# Editing a minibinder against a PIN domain-containing protein

The target is a bacterial PIN domain-containing protein.

Target sequence: MAFYLLDTGILIHIVRASALAVEIENKYSLSKPPNISLTSIISKAEILSFSVQRNWGDKNNEKLKDILRHIPIVDINYDKIIQKYAEIAAYSIGKHPTIKLPPGESASNLKDNDIWIASTASVLNAKLLTLDKDFLSLDKVFVDVVYIPQIPNK

Starting binder sequence: HKTEAELEAEIQAKFDERLAIYHALKADSDATDAEINEIVRQLQLTYLQLRLVSSDDKLIASQLSTIEAL

Folding the sequences together gives this model.
Amino acid sequence: MAFYLLDTGILIHIVRASALAVEIENKYSLSKPPNISLTSIISKAEILSFSVQRNWGDKNNEKLKDILRHIPIVDINYDKIIQKYAEIAAYSIGKHPTIKLPPGESASNLKDNDIWIASTASVLNAKLLTLDKDFLSLDKVFVDVVYIPQIPNK
Amino acid sequence: HKTEAELEAEIQAKFDERLAIYHALKADSDATDAEINEIVRQLQLTYLQLRLVSSDDKLIASQLSTIEAL
């Protein structure tokens, strides 16, 4: 039994019903009890922006509405998530008072939205499912990262 | 006046206890798999809510009672 937090890239693949989305479902059983798949309000905002940027038609937008109706969307306005954001943000630039970056590393490439997503997964004790290797700097430190390498468009 | 760590441990223990009961129900019951899965889902959602708000003793007591009722 696992809780999965799906990031924006994973959601895009699910909307498109890509081969990678099928592989992910087969491997992790995201839709099958007793597993629970969730997403962040940040990822909802990002995929809606992606839809605008790519001028998605009715098919993709209806699929997106269906997905967002069926999985819980976790808000960020909780003190626990906000406090975790402060810790991860400090860690990502090497300024956490007790948790140090690995030797030879200076800072991670995490964007502010990525830190919100990781903070949400950390507080929920959920596995962060992502295509973005930049999250790997947080793996086993703040969050359990399930990194899915992207397969080239072939 | 429990610490955050003590509250988190209590939440985890209650969740684990109730999960063990769901396994026993599957082996022993007239309930369908669909009915059991819905109970487990409600337990999981309550657990996730408790992780988000675990610093409020009154809210935690209410949510722990909800878990036990499931």

All structures and binding outcomes here are predictions from modeled complexes, not measurements.

## Mutant 1

Q: Are the binder edits F15->V and R51->P likely to make it stickier toward the target?

A: No, likely far less sticky. F15 touches target M1, while R51 hydrogen-bonds to the backbone of target V123 and rests against L124 and N125. The mutant cannot be placed reliably. Proline may disrupt the binder's second helix, though either edit could be responsible.

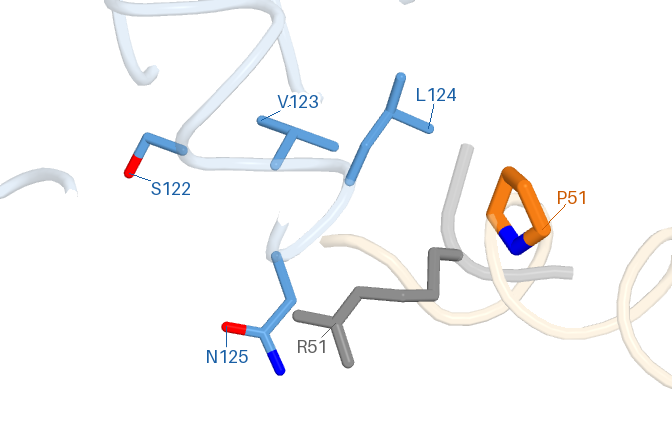
R51->P, overlaid on the earlier pose near target V123, L124 and N125, with the old side chain gray, the new one orange and target residues blue. The close-ups each come from a single predicted structure, whose polar contacts are dashed; some don't hold up in repeat predictions, and the text doesn't count them.

## Mutant 2

Q: How does N37->D change predicted affinity for the target?

A: It probably leaves it about unchanged. Both of these similarly sized side chains lie against target P33, so this spot seems to tolerate a negative charge.

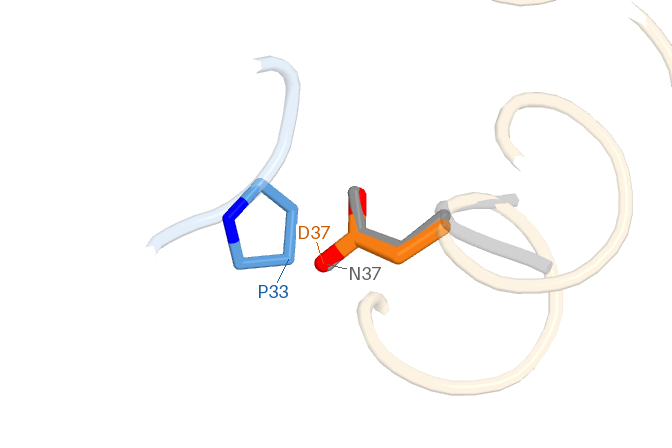
N37->D beside target P33.

## Mutant 3

Q: Does L59->M impair modeled binding?

A: No; predicted binding is left intact. Neither side chain keeps a contact with the target from this position in the binder's third helix.

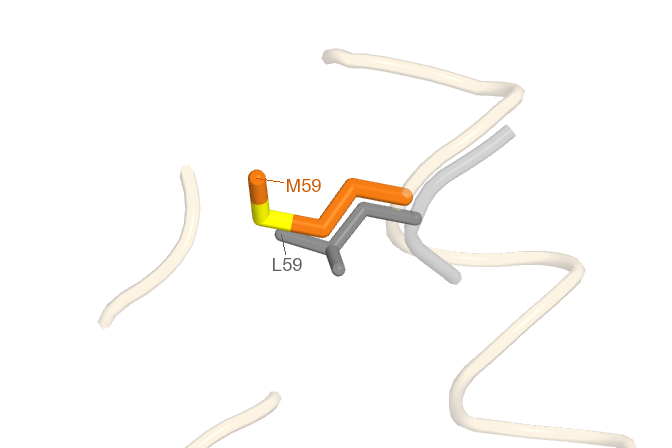
L59->M, with no target residue near enough to show.

## Mutant 4

Q: Is L25->M predicted to be better, worse or a tie?

A: A tie. This conservative swap in the binder's first helix makes no lasting target contact before or after.

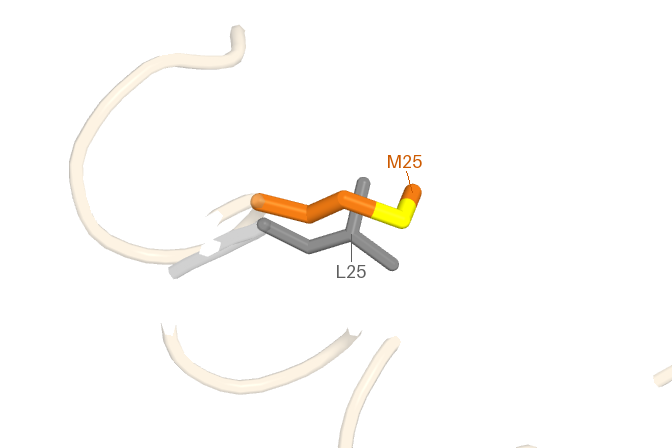
L25->M, with no target residue in range.

## Mutant 5

Q: Relative to the best design so far, still the starting binder, would L48->D be expected to raise or lower binding?

A: Lower it sharply, most likely. From the second helix, L48 nestles among target F3, L38 and L124. With aspartate, no dependable binding arrangement emerges, probably because burying a charge in this hydrophobic patch is costly.

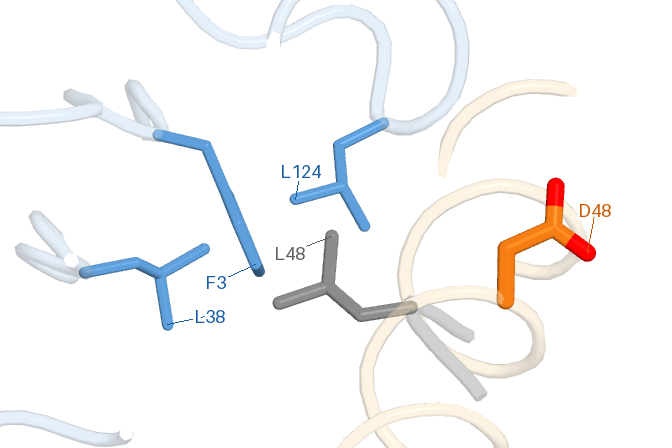
L48->D near target F3, L38 and L124.

## Mutant 6

Q: Are L48->W and L52->V likely to hurt the interaction?

A: No, it probably stays about the same. W48 keeps leucine's partners and also reaches target V74. The smaller V52 retains target Y78 and L124 but gives up V74 and I81.

Elsewhere, binder L45, S54 and I67 gain contacts with target P72, K80 and M1, respectively. Binder E4 loses its salt bridge to target K80, and binder F15 leaves M1. Gains and losses may cancel, and neither edit is kept.

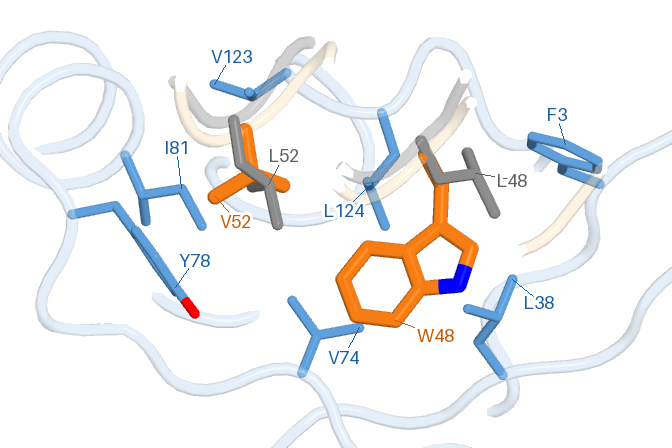
L48->W and L52->V among target F3, L38, V74, Y78, I81 and L124.

## Mutant 7

Q: Are L19->T and L52->M likely to make the binder stickier?

A: No, likely less sticky. L19 only grazes target M1, whereas L52 fits against target V74, Y78, I81 and L124. The mutant's placement is uncertain. Methionine may fit less well, or threonine may weaken the first helix.

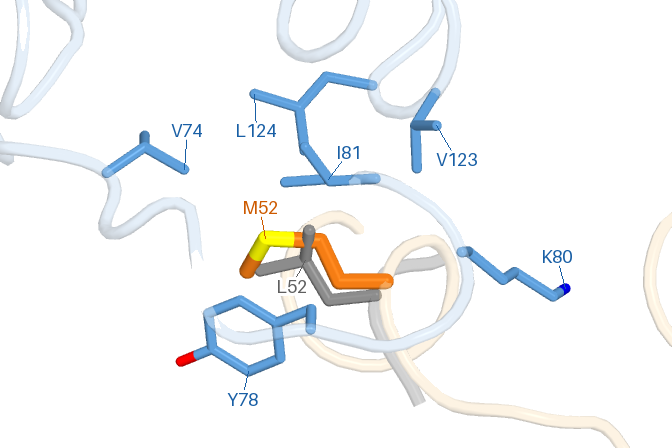
L52->M near target V74, Y78, I81 and L124.

## Mutant 8

Q: How do L48->Y and L52->Q change predicted affinity?

A: They probably lower it, and the modeled complex is unreliable. Both edits bring polar groups to the nonpolar surface around target L124. That may be the cost, but their separate effects are unknown.

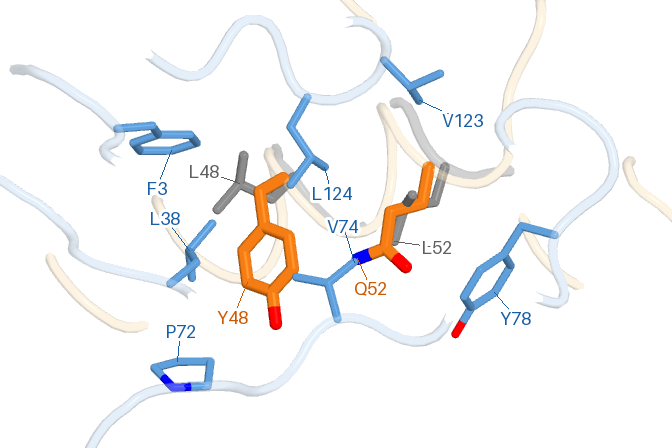
L48->Y and L52->Q near target F3, L38, V74, Y78 and L124.

## Mutant 9

Q: Does L52->R impair modeled binding?

A: No; predicted binding is about the same. However, the binder sits differently, and R52 keeps none of leucine's hydrophobic contacts and forms no stable new ones. The tie therefore does not show that arginine suits the original site, and the edit is dropped.

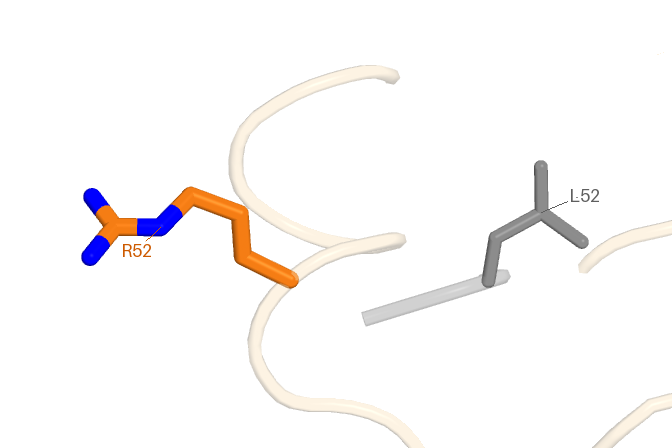
L52->R, with the old binder overlaid on the new pose and no target residue near enough to show.

## Mutant 10

Q: Is the mutant with L48->F and R51->N predicted to be better, worse or a tie?

A: Far better. F48 keeps target F3, L38 and L124 and adds I36, suggesting that its ring fills the patch more fully. N51 loses arginine's contacts with target L124 and N125 but still hydrogen-bonds to the V123 backbone. It also bonds to target K80 through its side chain and backbone.

Binder L45 now meets target I36 and P72, and the backbone of binder S54 bonds to target K80. The salt bridge from binder E4 and the contact from binder F15 disappear. This mutant alone cannot divide the credit, and both edits carry forward in the best design so far.

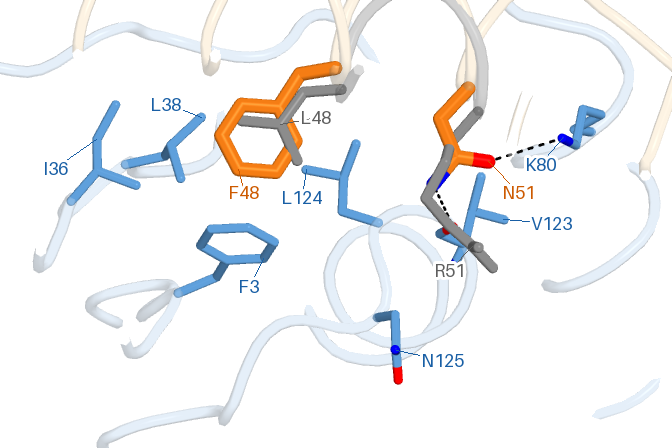
L48->F and R51->N among target F3, I36, L38, K80, V123 and L124.

## Mutant 11

Q: Would L52->F and L64->Q be expected to raise or lower binding?

A: Lower it greatly, most likely, leaving no trustworthy placement. Phenylalanine may crowd leucine's site by target V74, Y78, I81 and L124. Glutamine also replaces the third helix's nonpolar contact with target F3, so either edit could matter.

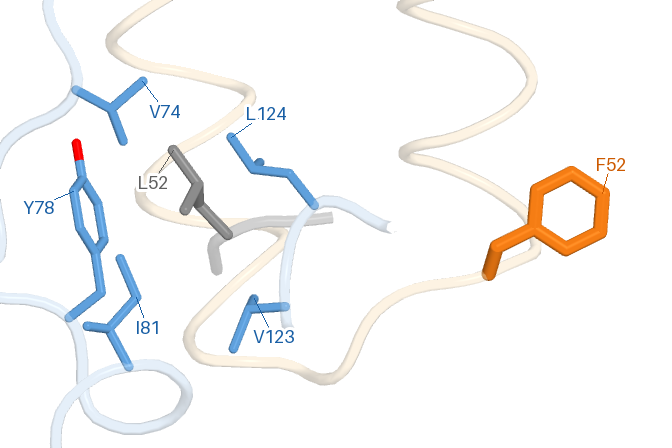
L52->F, overlaid on the earlier pose near target V74, Y78, I81 and L124.

## Mutant 12

Q: Are Y47->F and S54->K likely to hurt the interaction?

A: Yes, they likely hurt it badly, and the binder finds no convincing position. Y47, which leans on target F3, loses its hydroxyl. S54 sits in a loop and bonds to target K80 through its backbone, so a lysine there might repel K80. The effects are not separated here.

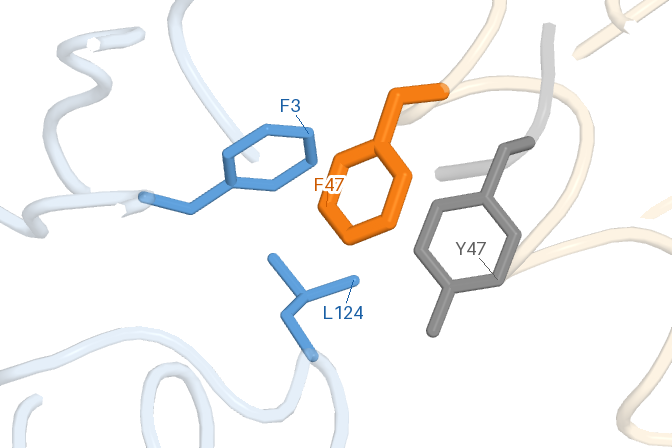
Y47->F near target F3 and L124.

## Mutant 13

Q: Are L45->N and S54->P likely to make the binder stickier?

A: No, likely far less sticky, with no reliable modeled fit. Asparagine puts a polar group where L45 meets target I36 and P72. Proline may reshape the loop that bonds to target K80. Either could explain the loss.

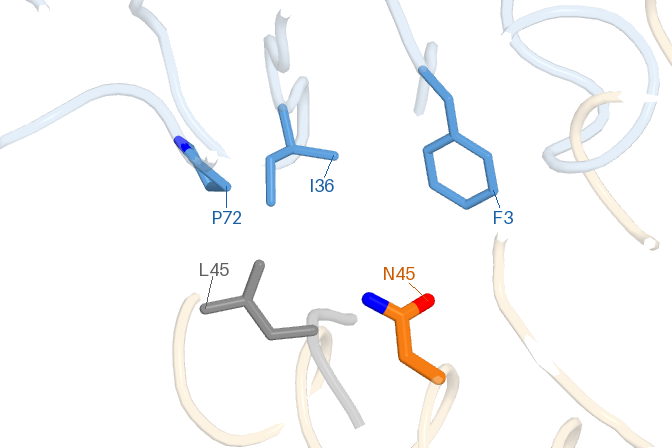
L45->N, overlaid on the earlier pose near target F3, I36 and P72.

## Mutant 14

Q: How does E68->R change predicted affinity?

A: It probably leaves it about unchanged. E68, in the third helix, lies against target M1, while R68 only brushes target M1 and N125. Charge seems unimportant here, and E68 stays.

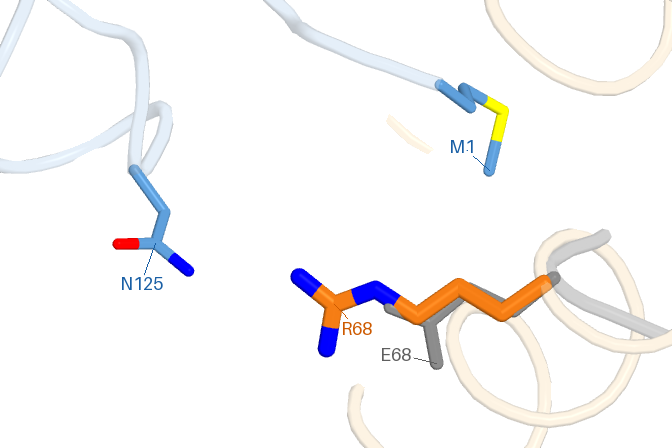
E68->R near target M1 and N125.

## Mutant 15

Q: Does N51->R impair modeled binding?

A: No, it improves predicted binding. R51 gives up asparagine's side-chain bond to target K80 but keeps the backbone one. It hydrogen-bonds to the backbone of target L124 as well as V123, and lies against L124. Its length and hydrogen-bond donors plausibly suit this helix end, where backbone carbonyls tend to be exposed.

This becomes the best design so far. Because it restores the original R51, it also isolates L48->F as the source of the gain over the start.

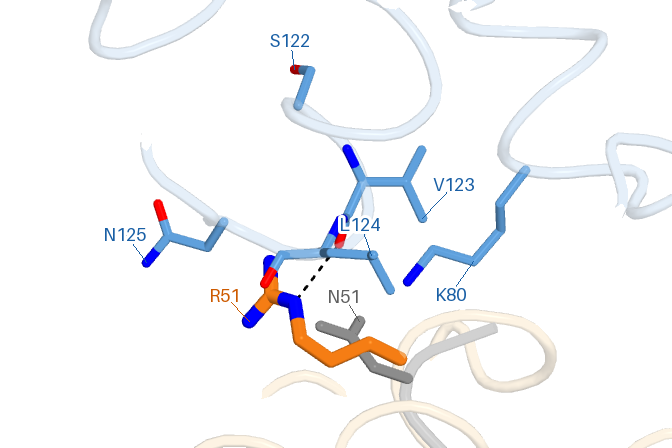
N51->R near target K80, V123, L124 and N125.

## Mutant 16

Q: Is Y47->F alone predicted to be better, worse or a tie?

A: Worse. F47 still touches target F3, but binder Q44 no longer does. Y47's hydroxyl has no evident target partner in the best design so far, so the contacts explain the loss only partly.

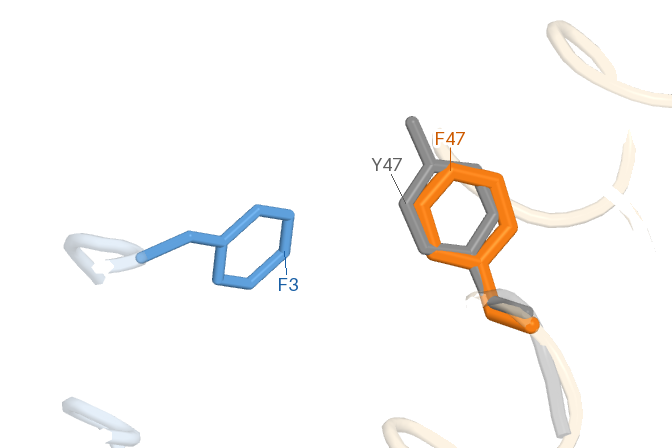
Y47->F beside target F3.

## Mutant 17

Q: Would R51->T and V53->Q be expected to raise or lower binding?

A: Lower it, most likely. T51 keeps the backbone bond to target K80 but loses the contacts with target V123 and L124. Q53 touches target Y78 just as valine does, and binder Y47 gains a hydrogen bond to target N125. Threonine's short reach is a plausible cause, though Q53 may contribute.

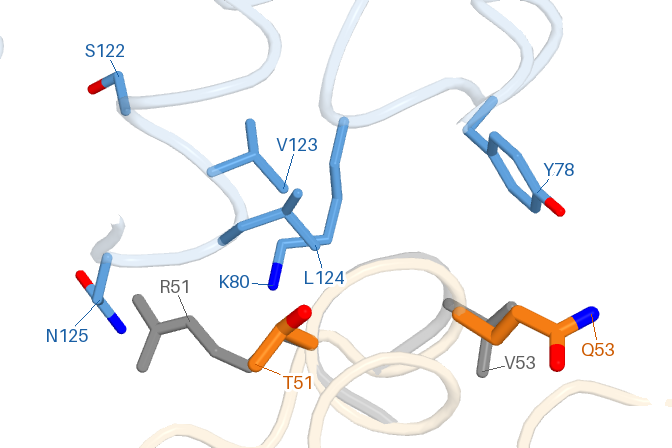
R51->T and V53->Q near target Y78, K80, V123 and L124.

## What the predictions favor

The best design overall is mutant 15. It differs from the start only by L48->F, yet is predicted to bind far better, with a confidently modeled interface.

Final binder sequence: HKTEAELEAEIQAKFDERLAIYHALKADSDATDAEINEIVRQLQLTYFQLRLVSSDDKLIASQLSTIEAL

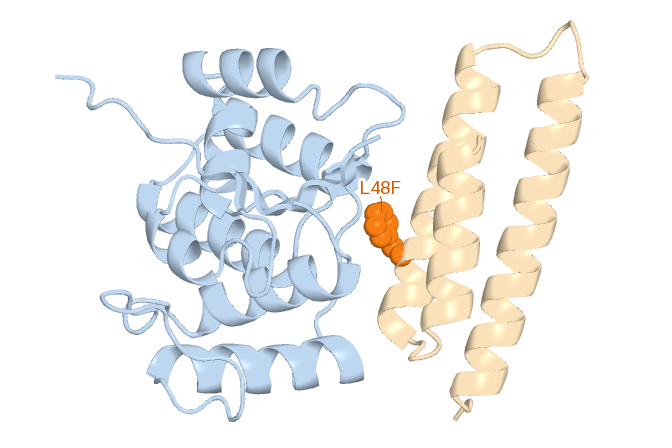
The final complex, with the target pale blue, the binder pale orange and the L48->F side chain as orange spheres.

The binder's second helix carries most of the interface. The predictions favor phenylalanine at 48, against target F3, I36, L38 and L124, and arginine at 51, reaching the backbone of target V123 and L124. At 47, tyrosine fares better than phenylalanine.

They also support keeping binder L45 against target I36 and P72, L52 against target V74, Y78, I81 and L124, and S54 beside target K80, although this evidence comes mostly from paired edits. Binder positions 25, 37, 59 and 68 tolerate the swaps tried, without benefit.

The clearest thing to avoid is a negative charge at binder position 48. Prolines at 51 or 54, lysine at 54 and polar replacements for L45 or L64 are also suspect, since each appears in a pair predicted to bind far worse.